The target is an arsenate reductase family protein from bacteria.

Target sequence: MQFYGYKNCSSCKSAEKFLTQKKIPYAFIDVTSTPPSAKELTRFHKISGLELKKFLNTSGEVYREMGLKDKLSSMSEAEIIKLLASNGRLIKRPLIASDDQITLGFKEEHMKVWTTK

Starting nanobody, numbered sequentially along the chain: QVQLVESGGGSVQAGGSLRLSCAASGYTDRIRLMGWFRQAPGKEREGVAALFTRSGTTYYADSVKGRFTVSLDNAKNTVYLQMNSLKPEDTALYYCAAVVALYDTPEGIVVFRYWGQGTQVTVSA

Co-folded model of the target and the binder:
């Protein structure tokens, strides 16, 4: 189970606390220094069935500074994946993934999906 | 919550064709992706083809591109795999899979994948 997060992210801290209290093992990866590769993001897109825009941290400073709200509709999926892989500050966090399941962001009741393992 | 029933497997000679079907029931309005995986004896399960139910975007493994076509009948919640120019290396147990969005809210998103029981495809030389 891969956990992409950032140590100064409140949602990431809450998700880590939930997993630790439930004794669920995970590999923490700092998304800002080690973002998922283009290959991994392609895998997350396919196993989630989500639109790629769901993976973007739309409340983040980098998203706003790059003007992505107006640019996304003109970008291909390959371009969006490359963008996400190039700057982990653009990735919605925490991103938690297994072979069959993904969570993006944090709401405690949603985290219960990880307790069946 | 989502049930998947595959059909259309069987035996065929190399160069032949088969069409697999996968009917979905349950939370079908929450399905985001439907697709096909396969597992040959002694090998890991691999992705074959997938279709995004909202956009119609399709994906294919390189080994099947140009020979296989995935399609969806939204009215029947049924995904199809048309397999043409079949080769012995296509012999495998074929699984239907569906990805369901359990939650899609501003606070968080949760998706989960469901599997069918599989249907056998055997291609003789």
């Amino acid at each position: 189970m891969q956990f992409y997060g950032y140590k100064n992210c409140s949602s990431c801290k809450s998700a880590e606390k939930f997993l630790t209290q439930k004794k669920i093992p995970y590999a923490f990866i700092d998304v800002t220094s080690t973002p998922p590769s283009a290959k991994e993001l392609t895998r997350f897109h396919k196993i989630s069935g989500l639109e790629l825009k769901k993976f973007l941290n739309t409340s983040g400073e980098v998203y706003r500074e790059m003007g992505l709200k107006d640019k996304l509709s003109s970008m291909s999926e390959a371009e969006i994946i490359k963008l996400l892989a190039s700057n982990g500050r653009l990735i919605k966090r925490p991103l938690i993934a297994s072979d069959d399941q993904i969570t993006l962001g944090f709401k405690e009741e949603h985290m219960k999906v990880w307790t069946t393992k | 919550q989502v049930q998947l029933v595959e059909s259309g497997g069987g035996s065929v000679q190399a160069g032949g064709s088969l069409r697999l079907s996968c009917a979905a029931s349950g939370y079908t309005d929450r399905i985001r992706l439907m697709g096909w995986f396969r597992q040959a004896p002694g090998k890991e399960r691999e992705g074959v083809a997938a279709l995004f139910t909202r956009s119609g975007t399709t994906y294919y493994a390189d080994s099947v591109k140009g020979r296989f076509t995935v399609s969806l009948d939204n009215a029947k919640n049924t995904v199809y795999l048309q397999m043409n120019s079949l080769k012995p290396e296509d012999t495998a147990l074929y699984y239907c899979a569906a990805v369901v969005a359990l939650y899609d809210t501003p606070e968080g998103i949760v998706v989960f994948r469901y599997w069918g029981q599989g249907t056998q495809v055997t291609v003789s030389a």

All structures and binding outcomes here come from prediction, and none has been measured.

## Variant 1

What do p.Tyr103Phe and p.Phe112Tyr do to the nanobody's CDR3 loop?

The modelled interaction gets much weaker. Tyr103 originally rests against target His110, and Phe112 against target Gln101. Removing a hydroxyl from one ring and adding it to the other leaves no reliable pose, which these contacts do not explain.

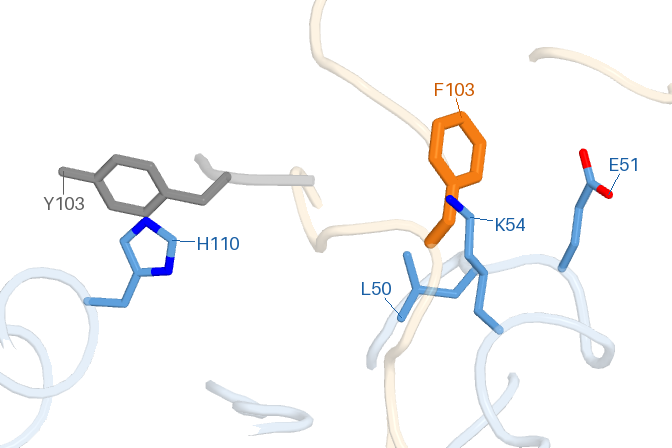
The p.Tyr103Phe variant is laid onto the earlier pose near target Lys54 and His110, with the old side chain gray, the new one orange and target residues blue. Throughout, dashed lines are the polar contacts of just the one model drawn; the description keeps to bonds found in a majority of the models.

## Variant 2

How does CDR3 respond to p.Asp104Gly with p.Gly108Pro?

Computed binding goes down sharply. Glycine cannot make Asp104's salt bridge to target Lys54, and proline restricts the backbone where Gly108 grazes target Leu104, Gly105 and His110. Either could explain why the complex can no longer be modelled dependably.

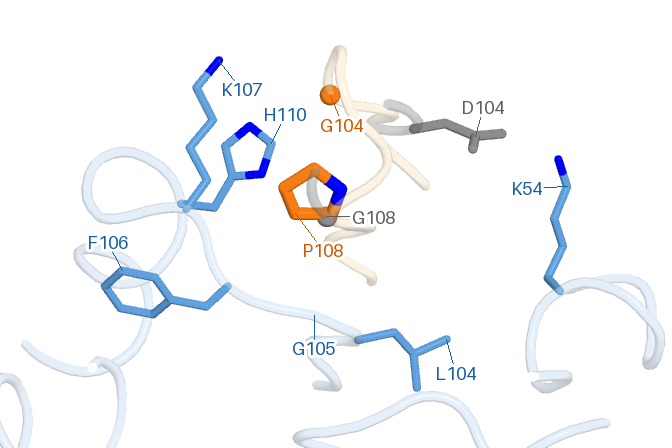
Substitutions p.Asp104Gly and p.Gly108Pro appear with target Lys54, Leu104 and His110.

## Variant 3

What follows from p.Glu107Val and p.Arg113Ile, both in CDR3?

The pair is strongly disfavored by the calculation, and its placement is uncertain. Glu107 normally pairs its backbone with target Phe106 and lies against target Lys107. Arg113 touches target Ile47 and hydrogen-bonds to the backbone of target Asp99 and Asp100. Hydrophobic replacements may suit these charged surroundings poorly.

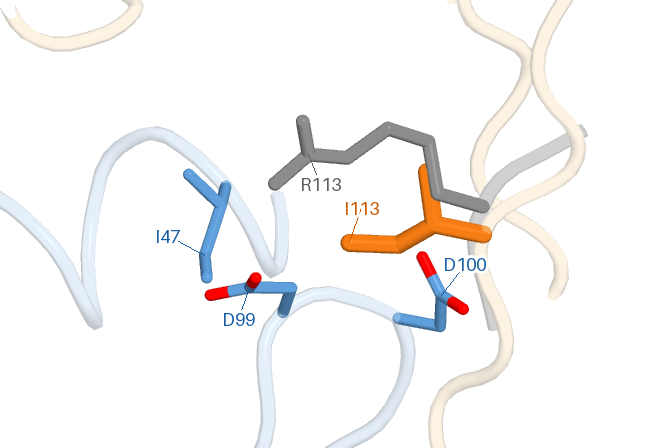
Substitution p.Arg113Ile is shown beside target Ile47, Asp99 and Asp100.

## Variant 4

What happens with p.Phe52Ile in CDR2 and p.Val99Asn in CDR3?

This is computed to be very unfavorable. Phe52 covers target His45 and Gly49, while Val99 meets target Ile47 and Ser48. Losing the flat ring or making Val99 polar may spoil that fit, though no trustworthy pose emerges to check.

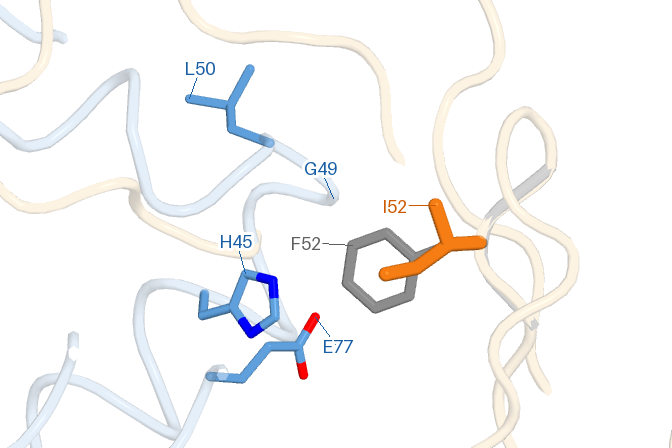
The p.Phe52Ile variant is laid onto the earlier pose near target His45 and Gly49.

## Variant 5

How do p.Arg32Leu in CDR1 and p.Pro106Tyr in CDR3 fare?

The modelled interaction gets far weaker, and the nanobody has no convincing position. Arg32 had leaned on target Gly49, and Pro106 only brushed target Lys92. These modest contacts explain little, although proline may help shape the loop.

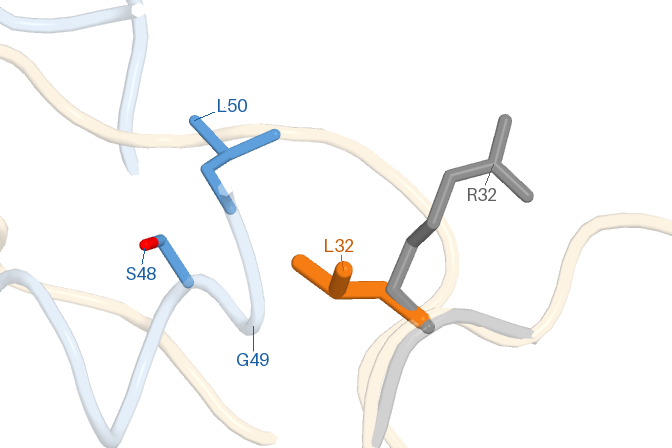
The p.Arg32Leu variant is laid onto the earlier pose near target Ser48, Gly49 and Leu50.

## Variant 6

What is the effect of p.Tyr103Trp with p.Glu107Leu?

Computed binding falls a long way. The substitutions enlarge the ring that met target His110 and remove the negative charge beside target Lys107. Either may matter, but the predicted pose is too doubtful to say.

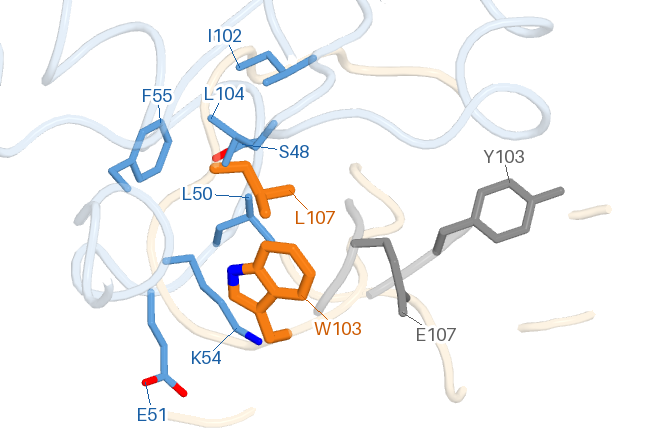
The variant with p.Tyr103Trp and p.Glu107Leu is laid onto the earlier pose near target Leu50, Lys54 and Leu104.

## Variant 7

What comes of p.Asp104Glu and p.Gly108Thr?

The calculation heavily disfavors them. Glu104 retains the salt bridge to target Lys54, and Thr108 reaches target Lys107 and His110, where glycine offered little. However, nanobody Val99 loses target Ile47. The loop may have shifted, though the contacts hardly account for so large a drop.

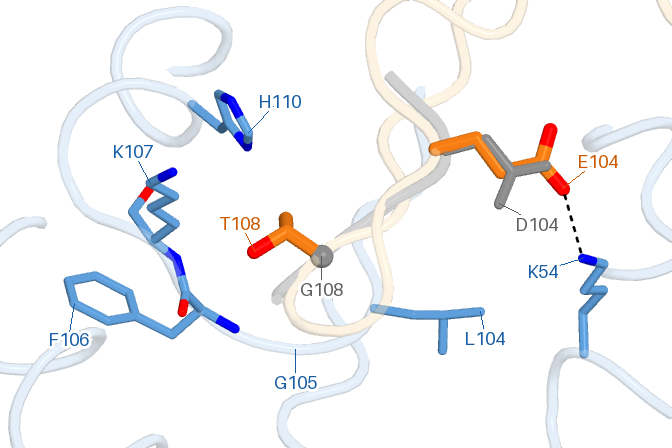
Substitutions p.Asp104Glu and p.Gly108Thr are shown with target Lys54, Lys107 and His110.

## Variant 8

How does the design fare with p.Tyr59Arg in CDR2 and p.Phe112Ile in CDR3?

Computed binding goes up. Position 59 trades contact with target Lys46 for a salt bridge to target Glu77, and Ile112 keeps target Gln101 while adding target Val113. Charge pairing, hydrophobic contact or both may outweigh nanobody Glu107 slipping off target Lys107. Both substitutions enter the working design, replacing the starting sequence.

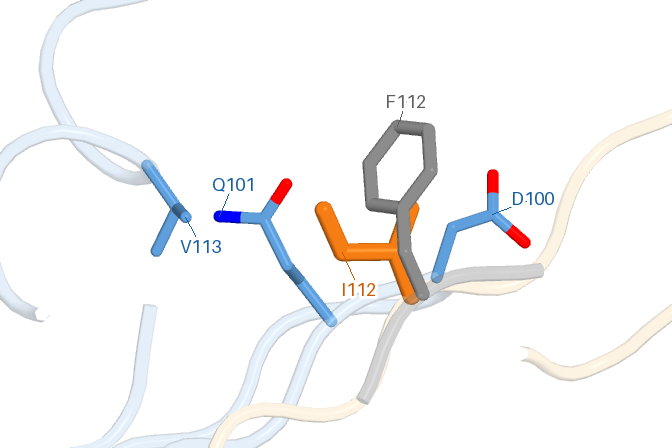
Substitution p.Phe112Ile appears with target Asp100, Gln101 and Val113.

## Variant 9

What do p.Gly108Tyr and p.Ile112Leu do to this working design?

The modelled interaction gets much weaker. Tyr108 contacts target Gly105, Lys107 and His110 and hydrogen-bonds to the histidine, while Leu112 keeps target Gln101 but loses target Val113. The ring may be too bulky for the loop. Added contacts alone evidently do not ensure a better prediction.

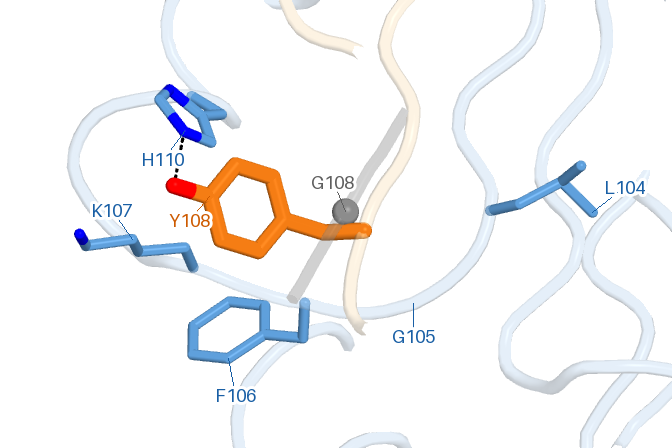
Substitution p.Gly108Tyr is shown among target Gly105, Lys107 and His110.

## Variant 10

How do the CDR3 neighbors p.Leu102Asp and p.Tyr103Leu perform?

They are computed to be highly unfavorable, with no dependable pose. Aspartate brings charge to where Leu102 skimmed the hydrophobic target Val113, and leucine removes the ring that met target His110. Either could unsettle the loop.

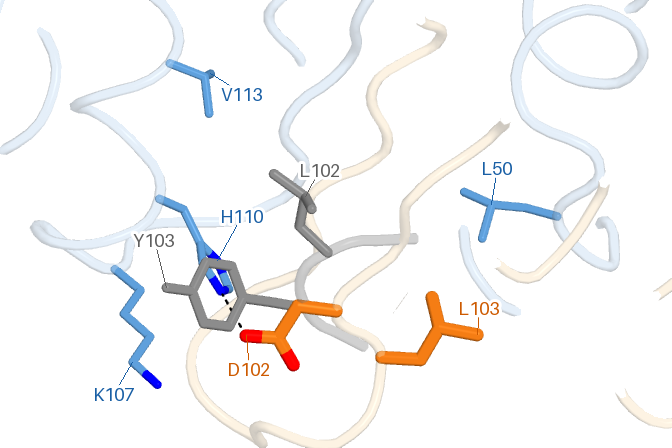
Substitutions p.Leu102Asp and p.Tyr103Leu appear near target His110 and Val113.

## Variant 11

What happens when p.Tyr103Trp accompanies p.Arg113Gly?

Computed binding drops steeply, and the docking becomes uncertain. In the working design, Arg113 adds a salt bridge with target Asp100 to its hydrogen bonds with the backbone there and at Asp99. Glycine removes the charge and may loosen the chain, but the larger ring replacing Tyr103 beside target His110 could also contribute.

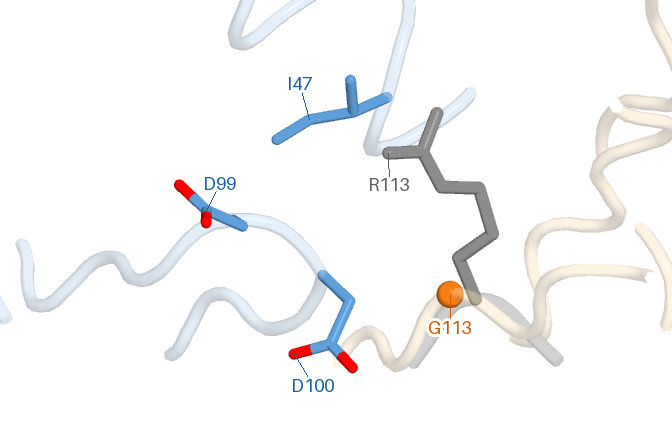
Substitution p.Arg113Gly is shown with target Ile47, Asp99 and Asp100.

## Variant 12

What results from p.Arg32Asp and p.Arg59Lys?

This pair is strongly disfavored by the calculation. Asp32 makes no lasting contact where arginine met target Gly49, and the shorter Lys59 only grazes target Glu77, losing the salt bridge. Nanobody Leu33 and Phe52 also leave target Gly49, and Val99 leaves target Ile47, suggesting that this whole side loosens.

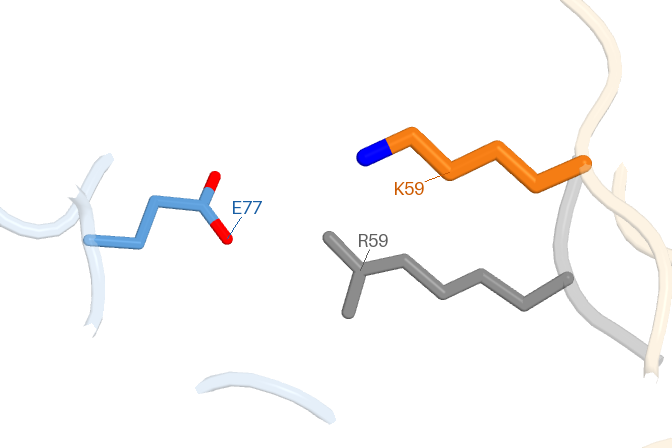
Substitution p.Arg59Lys appears beside target Glu77.

## Variant 13

What do p.Gly108Thr and p.Ile112Lys do together?

The modelled interaction gets stronger. Unlike glycine, Thr108 fits against target Gly105, Phe106 and Lys107 and hydrogen-bonds to target His110. Lys112 preserves isoleucine's contacts with target Gln101 and Val113, presumably through its hydrocarbon stem. Threonine's compact shape and hydroxyl are a plausible source of the gain, but it is not tested alone, and it lost in variant 7 with a different partner and background. The working design takes both substitutions.

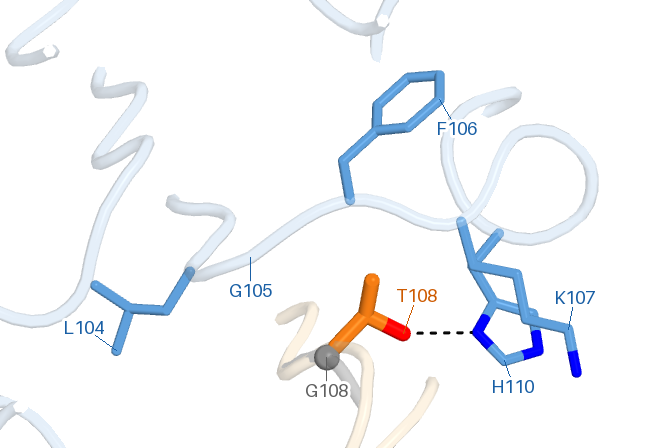
Substitution p.Gly108Thr is shown with target Gly105, Phe106, Lys107 and His110.

## Variant 14

What is the effect of p.Leu33Ala in CDR1 with p.Arg59Tyr?

The combination is computed to be favorable. Ala33 gives up leucine's contact with target Lys46 and only brushes target Gly49. The restored Tyr59 lies against target Lys46 and Glu77, replacing arginine's salt bridge to Glu77 with a hydrogen bond that the starting tyrosine lacked. A smaller residue 33 may let the ring settle differently. Although nanobody Lys112 loses target Val113, both substitutions are carried forward.

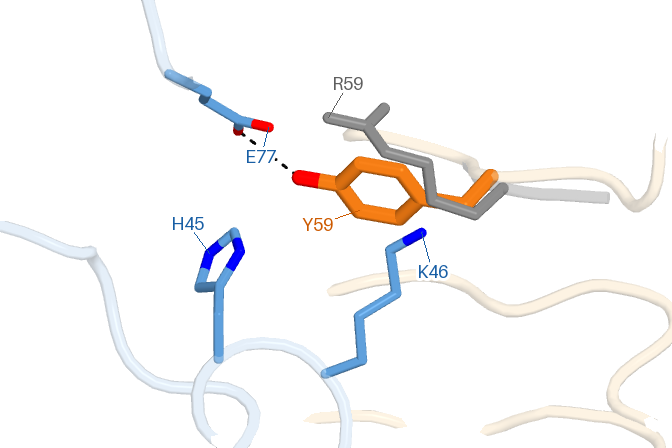
Substitution p.Arg59Tyr appears with target His45, Lys46 and Glu77.

## Variant 15

How does CDR3 respond to p.Tyr103Phe and p.Val111Trp?

Computed binding goes down substantially. Phe103 still meets target His110. Trp111 keeps valine's contacts with target Ser48, Leu50 and Ile102, including the backbone bond to Ile102, and adds target Asp100. Yet nanobody Tyr59 no longer rests against target Glu77. Tryptophan's bulk may displace the nanobody, though the missing hydroxyl at 103 could matter too.

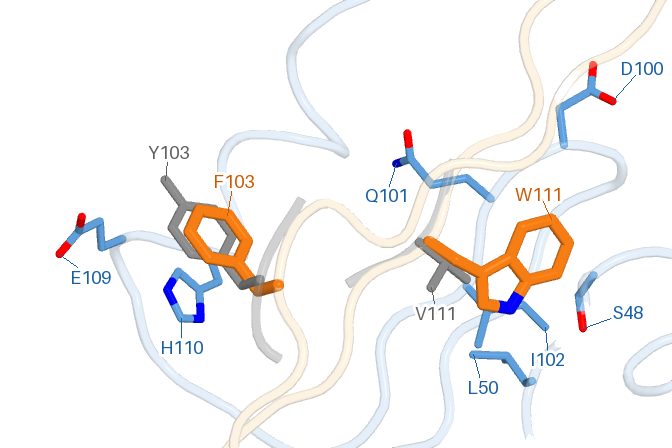
Substitutions p.Val111Trp and p.Tyr103Phe are shown with target Leu50, Ile102 and His110.

## Variant 16

What follows from p.Tyr59Val with p.Val99Phe?

The modelled interaction gets far weaker. Val59 has no stable contact, forfeiting target Lys46 and Glu77. Phe99 adds target Lys46 and Gly49 to valine's partners Ile47 and Ser48, but nanobody Arg32, Val111 and Trp115 lose their packing against target Gly49, Ile102 and Asp100, respectively. Valine seems too short at 59, and the ring at 99 may push the surfaces apart.

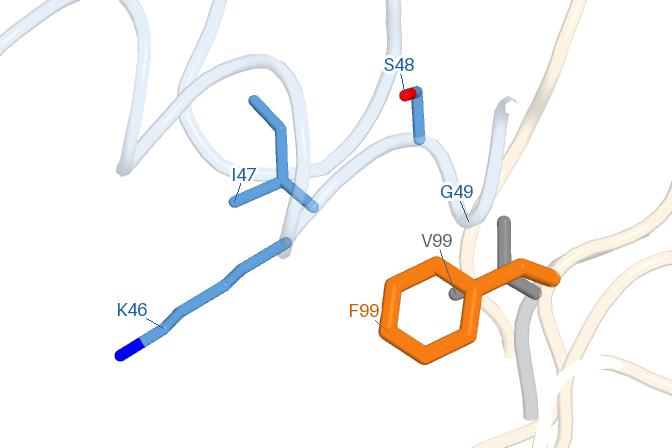
Substitution p.Val99Phe appears with target Lys46, Ile47, Ser48 and Gly49.

## The resulting design

Variant 14 is the best overall, with a confidently modelled interface and much stronger predicted binding than the start. Its net changes are p.Leu33Ala, p.Gly108Thr and p.Phe112Lys.

Final sequence: QVQLVESGGGSVQAGGSLRLSCAASGYTDRIRAMGWFRQAPGKEREGVAALFTRSGTTYYADSVKGRFTVSLDNAKNTVYLQMNSLKPEDTALYYCAAVVALYDTPETIVVKRYWGQGTQVTVSA

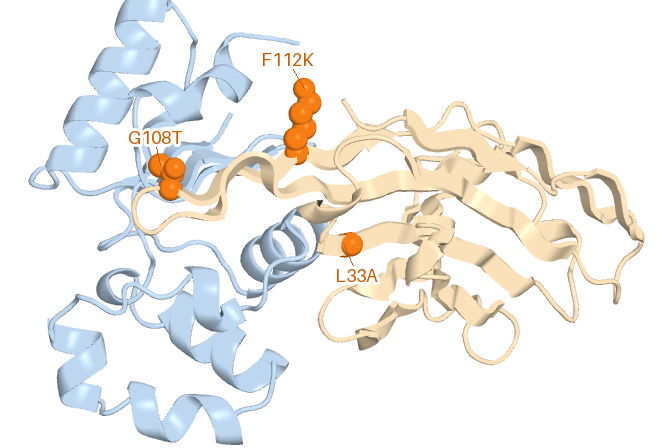
The final complex shows the target in pale blue and the nanobody in pale orange, with side chains that differ from the start as orange spheres.

The predictions favor a CDR3 whose residues 107, 109, 111 and 113 pair backbone to backbone with target Phe106, Leu104, Ile102 and Asp100. Aliphatic Ile109, Val110 and Val111 supply packing around target Leu50, Thr103 and Ile102. On either side, nanobody Asp104 offers negative charge to target Lys54, and Arg113 offers positive charge to target Asp100, which also hydrogen-bonds to framework Trp115.

Near target His110, the favored arrangement keeps Tyr103 and adds a compact hydrogen-bonding threonine at 108. Position 112 can take isoleucine or lysine against target Gln101. Across target residues 45 to 49, the favored design has an aromatic Phe52 and a small Val99, with Arg32 alongside and room to trim residue 33. Position 59 appears to need the reach to bond with target Glu77, as tyrosine and arginine can.

The calculations argue against bulky rings at 99, 108 and 111, against removing the charges at 32, 104, 107 and 113, and against replacing Tyr103. Because every variant changes two residues, these preferences remain inferences from paired substitutions.